# Minibinder design against a RelE/ParE family toxin

Target, a type II toxin-antitoxin system RelE/ParE family toxin from the Terrabacteria group: MSAWRIKVSHEATSALRRLDRNTQERMKKAIDRLGLDPSPGPGKDIRPVHGVEGLLRLRVGDWRILFTLNKLDREVFILAVRPRGQAYRNT

Starting binder, 93 residues: MKELRKTVKKAKKLLKEVSEENKEIAEKVEEYMKEIDKAENNEKKLKALLAQIAIYLFNHSEKLGKTPKQLLEEILKRLFKVFDFDEDEEEEQ

A model of the two together, with the target as the first chain:
């Protein structure tokens, strides 16, 4: 019934702080929505990360939020924030 | 591979310290260590297992003392720095 508790790793916090204000607000809003319903599903921007059980990815614009769930304690743990498409691919 | 083996050693040290404090976790620790041995030289599988171990312990972090939490954060940081998981940023055709 209640929202999921959000925990953020030190790595993810540092990445978020480096973003511009508008992007930070979008990320905060997306993370808050994870607290309401972090489940993957049709039409959601949440997908499992292949090869790592329990690791999920939320798509937010040009960014990806890596997170995991603890369903027993109803926690969403934000592990990392990464840009989309590794630019090195285009170089 | 050298960095992965160092990270494995750190993870095993962390797991042993935590299992002495919480026997519920000790059983899971042994399962993960067995899986690491089965992975042998498969770097991708080792990285995934290390990530799964770190995630598991972080989800139980309320049961951990301050030093194990610090070690856990160092392991998480090292994992994400050493390799990018596929991230599924494959929007290229």
């Amino acid at each position: 019934m209640s929202a999921w508790r959000i925990k953020v790793s030190h790595e993810a916090t540092s990445a978020l702080r480096r973003l511009d204000r508008n992007t930070q607000e979008r990320m905060k809003k997306a993370i808050d929505r994870l607290g309401l319903d972090p489940s993957p599903g049709p039409g959601k921007d949440i997908r499992p990360v292949h090869g790592v059980e329990g690791l999920l990815r939320l798509r937010v614009g040009d960014w990806r939020i890596l997170f995991t769930l603890n369903k027993l304690d109803r926690e969403v743990f934000i592990l990392a924030v990464r840009p989309r498409g590794q630019a090195y691919r285009n170089t | 591979m050298k960095e992965l083996r160092k990270t494995v050693k750190k993870a095993k040290k962390l797991l042993k310290e935590v299992s002495e404090e919480n026997k519920e976790i000790a059983e899971k620790v042994e399962e993960y260590m067995k899986e690491i041995d089965k992975a042998e030289n498969n770097e991708k599988k080792l990285k995934a297992l290390l990530a799964q171990i770190a995630i598991y312990l972080f989800n139980h972090s309320e049961k951990l003392g301050k030093t194990p939490k610090q070690l856990l954060e160092e392991i998480l940081k090292r994992l994400f720095k050493v390799f990018d998981f596929d991230e599924d940023e494959e929007e290229e055709q």

The site spans the target's strands, including L66, T68, F77 and L79, and the neighbouring loop from V49 to L55. Target arginines R57, R64 and R82 add positive charge. The binder meets this surface with helices 3 and 4 and its acidic tail.

All structures and all gains or losses in binding described here are computed, and none has been checked by experiment. Each round mutates the parent, the best design so far. Residues belong to the binder unless marked as the target's.

## Round 1: A48K/F58R/N59R

In helix 3, A48 grazes target G51 and V52, F58 rests on target F77, and N59 lies against target N70.

The combination is predicted to be helpful and becomes the parent. In a shifted pose, K48 packs against target G51 and V52, and R59 hydrogen-bonds to the backbone of target L69. R58 keeps the contact with target F77 and adds a salt bridge to target E75. Arginine probably suits this spot because it offers both a long stem for packing and a charged tip.

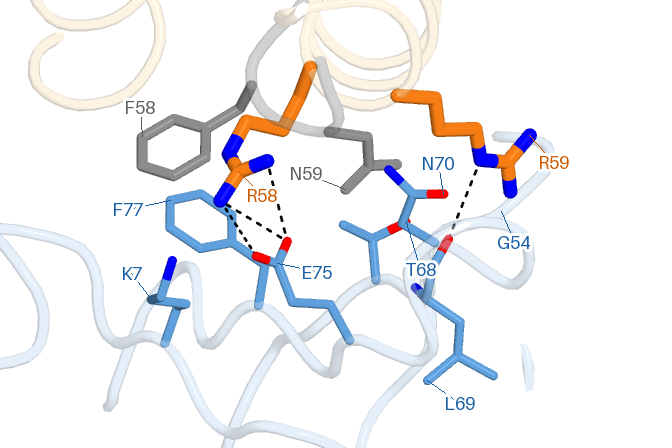
N59R and F58R near target L69, N70, E75 and F77, with old side chains gray, new ones orange and target residues blue. These views use one predicted model apiece and draw its polar contacts as dashes; the description keeps to bonds found in a majority of the models.

## Round 2: R58W/F80L/V82T

R58 touches target E75 and F77. In helix 4, F80 sits on target L55, L66 and L79, while V82 has no lasting contact.

These mutations are predicted to be harmful and are dropped. The pose moves, W58 retains target F77 without the salt bridge, and L80 reaches only target A80. Lost charge pairing and poorer coverage of the leucine patch could each contribute.

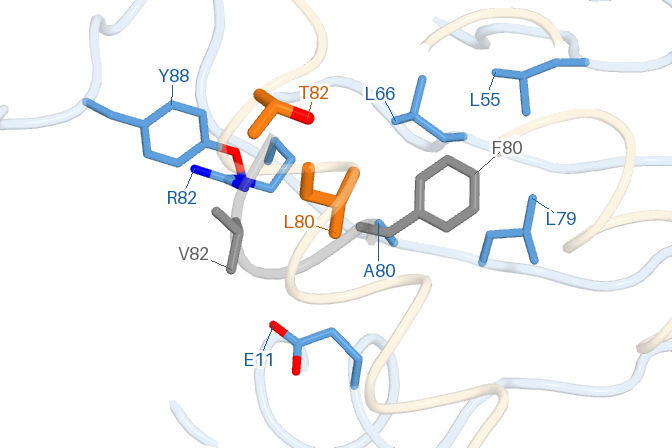
F80L and V82T with target L55, L66, L79 and A80.

## Round 3: K48A/R59N/V82N

K48, on target G51 and V52, and R59, bonded to target L69 and N70, revert to their starting residues. V82 has no partner.

The predicted effect is neutral, so the parent stays. The pose shifts, A48 makes only glancing contact, N59 packs on target N70 without the hydrogen bonds, and N82 stays free. This hints that F58R mattered most in round 1, although it is not tested alone.

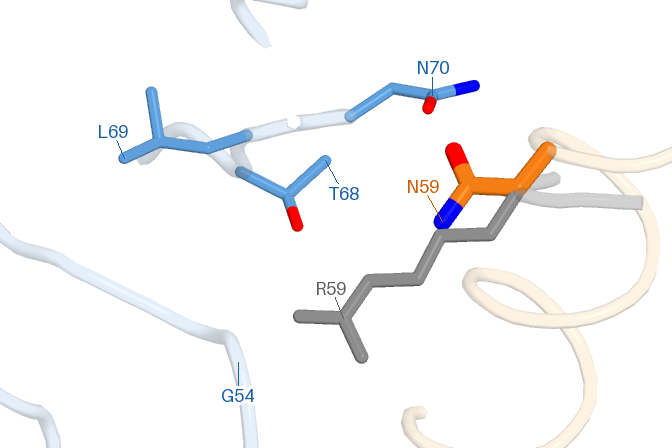
R59N beside target T68, L69 and N70.

## Round 4: E73S/V82I/D86E/E89K

E73 brushes target H10, and V82 is unengaged. In the tail, D86 and E89 both form salt bridges with target R57.

This set is predicted to be very harmful and is discarded. The variant cannot be placed on the target reliably, so its contacts are unknown. Lengthening one acid and reversing another's charge beside target R57 is a plausible cause.

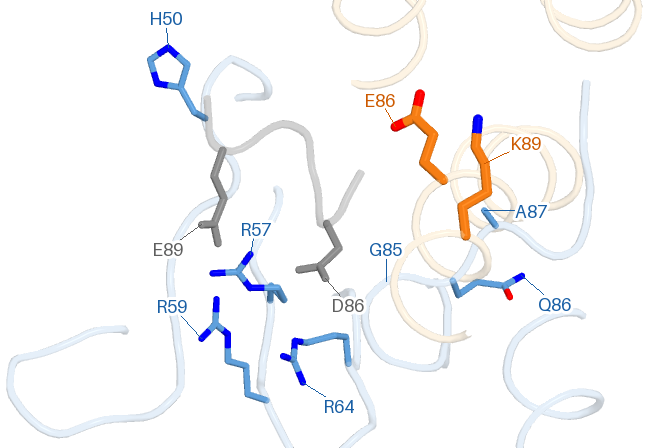
D86E and E89K laid onto the parent's pose, near target R57, R59 and R64.

## Round 5: L76I/K81R

In helix 4, L76 packs against target F77. K81 lies on target E11 and makes a backbone hydrogen bond to target R82.

The pair, predicted to be helpful, is carried forward. I76 now rests on target L79, R81 keeps the lysine's contacts, and D86 gains packing against target R57. The branched isoleucine may fit the hydrophobic strand surface better, but the two mutations cannot be separated.

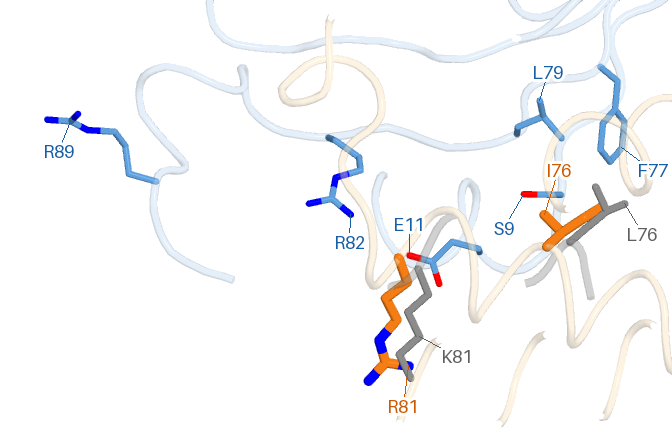
K81R and L76I with target E11, F77, L79 and R82.

## Round 6: A51L/F80Y/V82I

A51 touches target V52, F80 covers target L55, L66, L79 and A80, and V82 skims target R82.

The result is predicted to be strongly harmful, and the parent is kept. L51 still meets target V52 and I82 is free. In the altered pose, Y80 leaves the leucines and hydrogen-bonds to the backbone of target V81, while R81 loses its contacts. The added hydroxyl may be ill suited to the nonpolar patch.

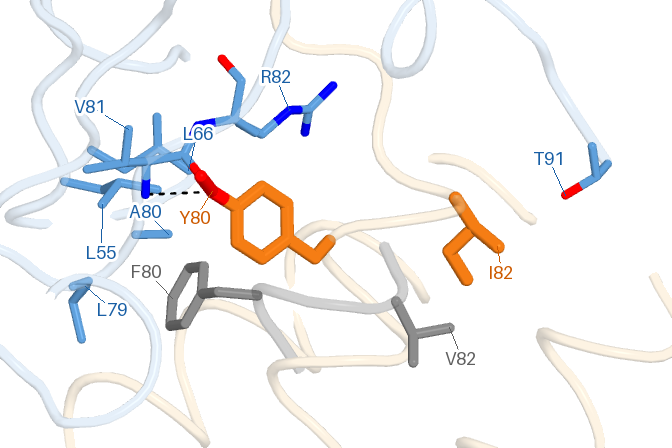
F80Y and V82I near target L66, L79, A80 and V81.

## Round 7: A51M/F83L/F85Y

A51 sits against target V52. In the tail, F83 lightly touches target R82 and F85 packs on target L55.

Predicted to be harmful, these changes are not kept. M51 extends to target L55, Y85 moves to target V49, and L83 remains marginal. As the pose shifts, F80 loses target L55 and R81 loses target E11 and R82. A larger residue at 51 may crowd the interface, which would also fit round 6.

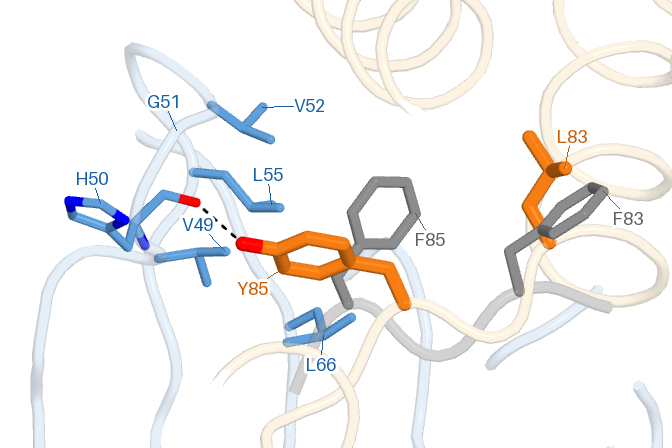
F85Y and F83L beside target V49, V52 and L55.

## Round 8: A54V/E62K/D84N

A54 has no regular partner, E62 sits close to the like-charged target D73, and D84 packs against target Y88.

Together the mutations are predicted to be helpful, giving a new parent. K62 forms a salt bridge with target D73, N84 hydrogen-bonds to target R82, and V54 just reaches target L79. Turning repulsion into attraction at 62 is the simplest explanation, though the others may share in the gain.

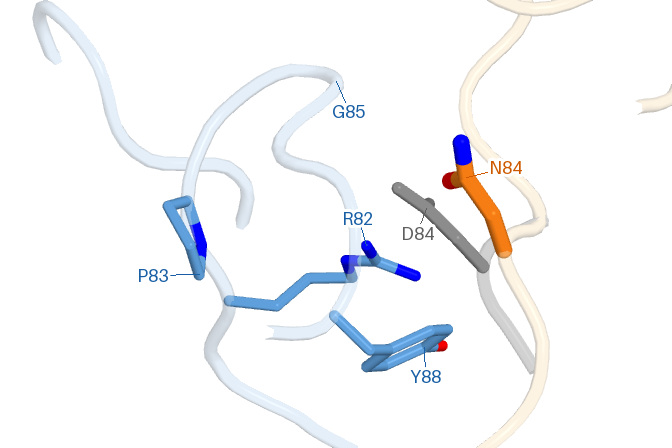
D84N with target R82, P83, G85 and Y88.

## Round 9: V82T/F85M/E87N/E89R

F85 lies on target V52 and L55, and E87 grazes target P48, V49 and H50. V82 and E89 hold no stable contact in this parent.

The swaps are predicted to be harmless but bring no gain, and the parent stands. M85 packs on target V49 and L66, while the other new residues stay off the target. A flexible hydrophobic side chain can apparently replace the ring at 85.

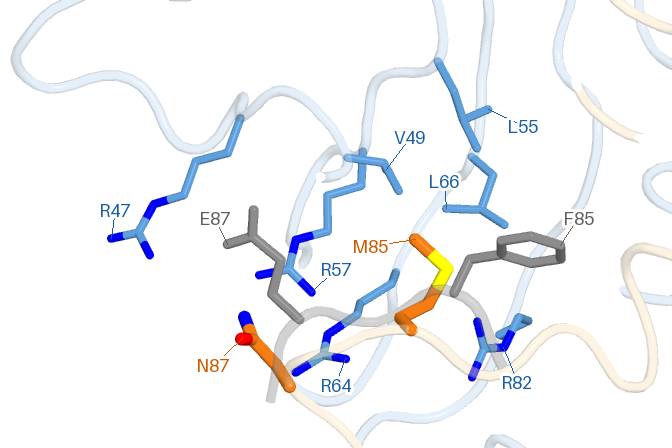
F85M and E87N near target V49, L55 and L66.

## Round 10: F80K/N84E/E87A

F80 packs against target L66, L79 and A80, N84 bonds to target R82, and E87 brushes the target loop around V49.

This combination is predicted to be severely harmful and is set aside. The binder repositions, with K80 pairing with target E11 close to the like-charged target R18. E84 only skims target A87, and A87 on the binder has no partner. The new salt bridge seems a poor trade for the lost hydrophobic packing and hydrogen bond.

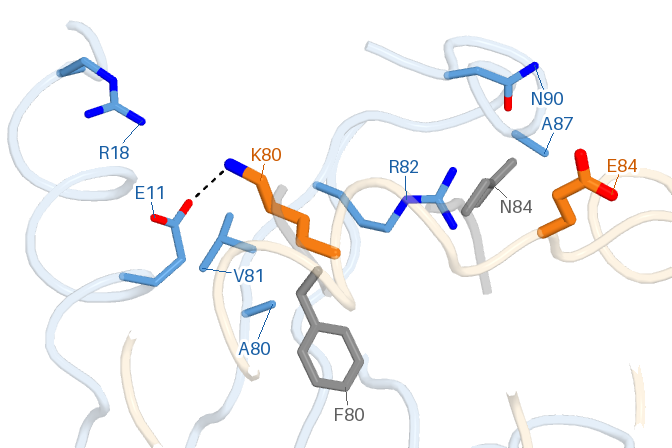
F80K and N84E with target E11, R18, R82 and A87.

## Round 11: E30K/I55V

E30, in helix 2, does not engage the target. I55, in helix 3, rests on target G54, L55 and T68.

The pair is predicted to be neutral and is not adopted. K30 stays free and V55 keeps the same partners, although I76 loses a contact with target F77. Isoleucine's extra carbon appears dispensable at 55.

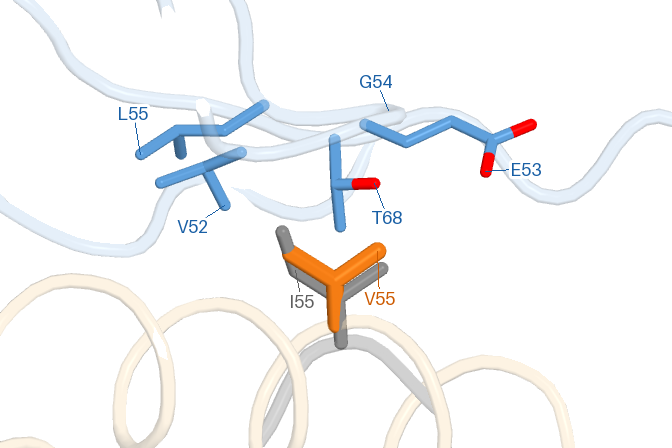
I55V against target G54, L55 and T68.

## Round 12: R81L/E87Y

R81 makes only light contact with target E11, as E87 does with target P48, V49 and H50.

In the prediction these mutations are harmless, with no advantage, so the parent remains. L81 packs on target E11 and Y88, and Y87 finds no partner. Neither original charge seems essential here.

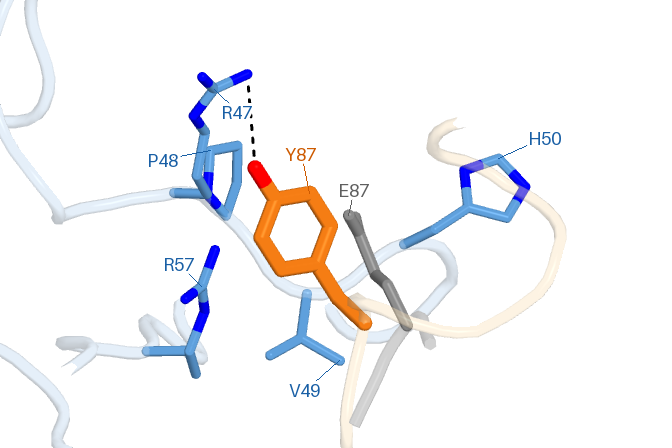
E87Y near target P48, V49 and H50.

## Round 13: K10V/E20K/L46A/I55V

K10 and E20 in helix 1 and L46 in helix 3 have no lasting target contact. I55 touches target G54, L55 and T68.

This variant becomes the parent, as its mutations are predicted to be helpful. V55 keeps target G54 and L55, and the other new residues remain off the interface. K48 gains a hydrogen bond to the backbone of target H50 and F85 adds target V49, while I76 and K77 lose some packing. Since I55V brought no gain in round 11, the other mutations may help indirectly, but the contacts do not show how.

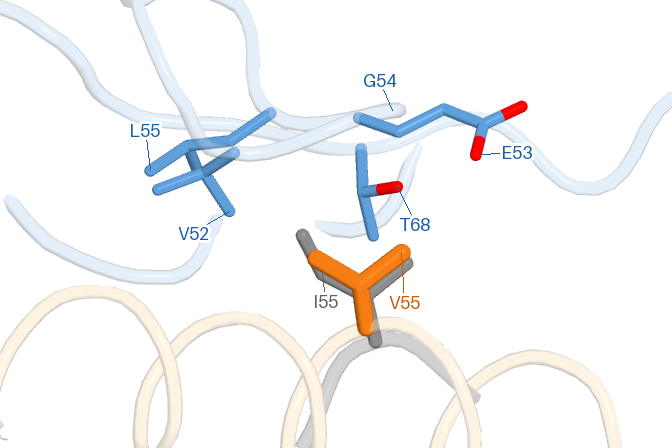
I55V with target V52, G54, L55 and T68.

## Round 14: E40I/G65S/R78L

E40 and G65 lie in loops and R78 in helix 4, all without a steady target partner.

The changes are predicted to be harmful and are left behind. None of the new residues engages the target, yet F85 loses packing on target L55 and D86 on target R57. The cause is unclear, though replacing a loop glycine or exposing hydrophobic side chains could disturb the fold.

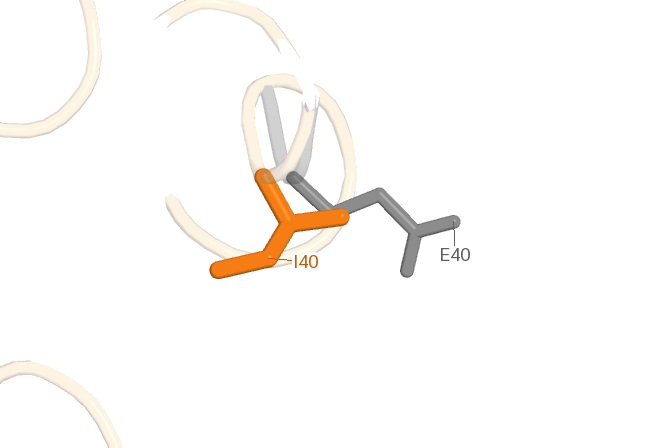
E40I, with no target residue near enough to draw.

## Round 15: K48R/K62Y/R81E/F83L

K48 hydrogen-bonds to the backbone of target H50, and K62 pairs with target D73. R81 grazes target E11 and R82, and the backbone of F83 bonds to target R82.

The prediction is that this set is very harmful, so the parent is retained. R48 still packs on target G51 and V52 but loses the hydrogen bond. Y62 and L83 lose contact, and E81 only brushes target R82. The missing polar bonds probably add up, and an acid at 81 may be unwelcome near target E11.

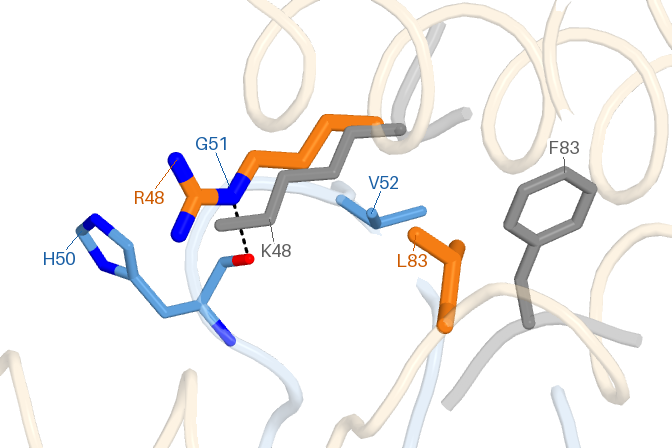
K48R and F83L near target H50, G51 and V52.

## Round 16: E3K/V8I/E21T

E3, V8 and E21 all belong to helix 1 and make no sustained contact with the target.

Their replacement is predicted to be neutral, leaving the parent in place. The new side chains are equally uninvolved, which fits an unchanged interface.

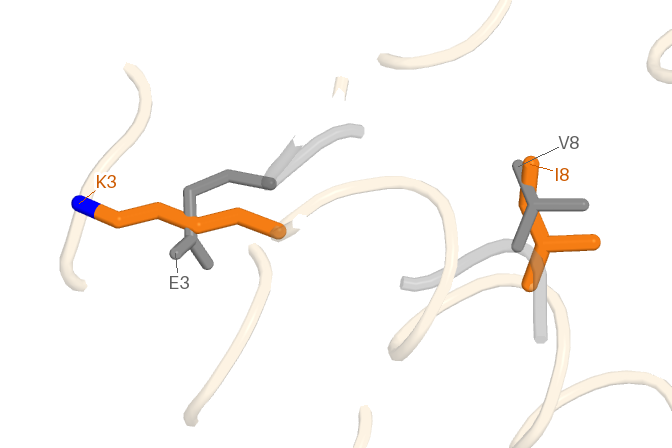
E3K and V8I, with no target residue close enough to show.

## Round 17: K48N/F80R/F83Y

K48 bonds to target H50 and F80 covers target L66, L79 and A80. The backbones of F80 and F83 both hydrogen-bond to target R82.

These mutations are predicted to be harmful and are not taken up. In a shifted pose, Y83 keeps its backbone bond, N48 loses target H50, and D86 loses packing on target R57 and R64. R80 pairs with target E11 near target R18, much as lysine did. Leaving the hydrophobic patch again looks costly.

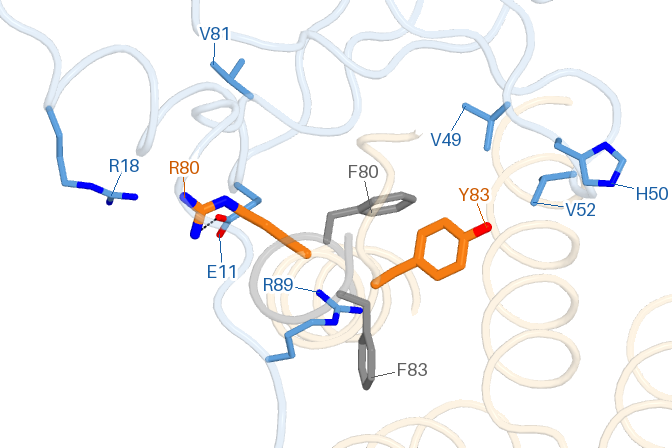
F80R and F83Y with target E11, R18, V49 and H50.

## Round 18: F85W/D86Q/E89Y/E91W

F85 packs on target V49 and L55, and D86 forms salt bridges with target R57 and R64. E89 is free, and E91 skims target R84 and G85.

The rewritten tail is predicted to be highly harmful and is discarded. The pose changes, and W85, Q86 and Y89 have no stable partners. W91 lies against target R47, R57 and R64, but this packing apparently cannot replace the salt bridges and the hydrophobic contact at 85.

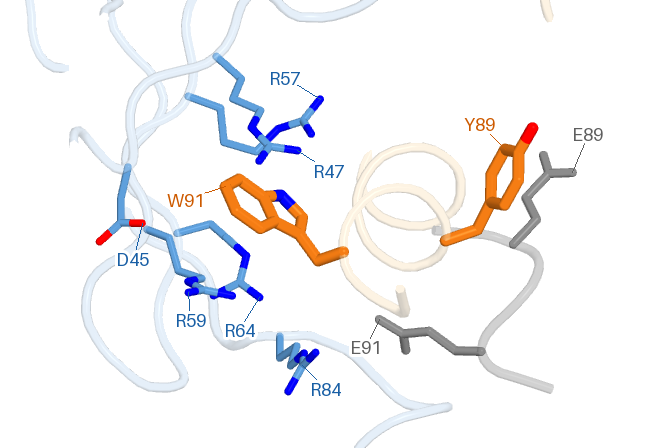
E91W and E89Y near target R47, R57 and R64, with the old binder laid onto the new pose.

## The best design

The round 13 design is the best overall, combining the mutations of rounds 1, 5, 8 and 13. It is predicted to bind far better than the start, with a confidently modelled interface.

Final sequence: MKELRKTVKVAKKLLKEVSKENKEIAEKVEEYMKEIDKAENNEKKAKKLLAQIVVYLRRHSKKLGKTPKQLLEEIIKRLFRVFNFDEDEEEEQ

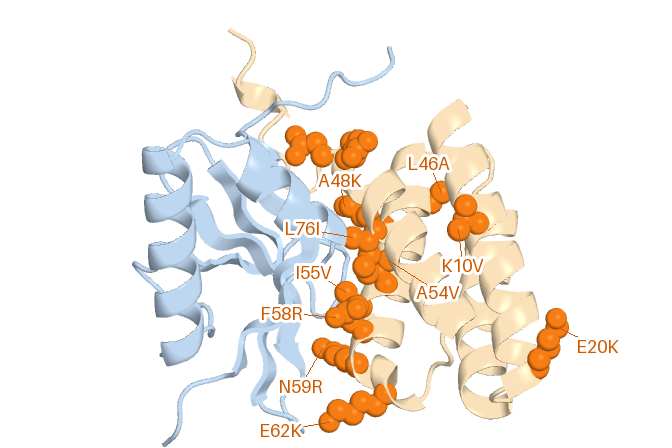
The final complex, with the target pale blue, the binder pale orange and side chains that differ from the start as orange spheres.

## What the target wants from a binder

The predictions favor a hydrophobic centre with matched charges around it, although every round changes several residues and single-position effects are inferred. Phenylalanine at 80 covers target L66, L79 and A80, supported by isoleucine at 76. Every variant with leucine, tyrosine, lysine or arginine at 80 fares worse. Along the target loop from V49 to L55, the models favor alanine at 51, valine or isoleucine at 55, and phenylalanine or methionine at 85.

At the edges, they favor arginine at 58 against target F77, lysine at 62 for target D73, and aspartate at 86 for target R57 and R64. K48, Q52 and E73 add hydrogen bonds to the backbone of target H50, E53 and H10 respectively, while the backbones of F80 and F83 engage target R82.

The predictions argue against an acid at 62, bulky residues at 51, tyrosine or tryptophan at 85, and replacing D86. Positions away from the interface also need care, since changes there can still alter predicted binding.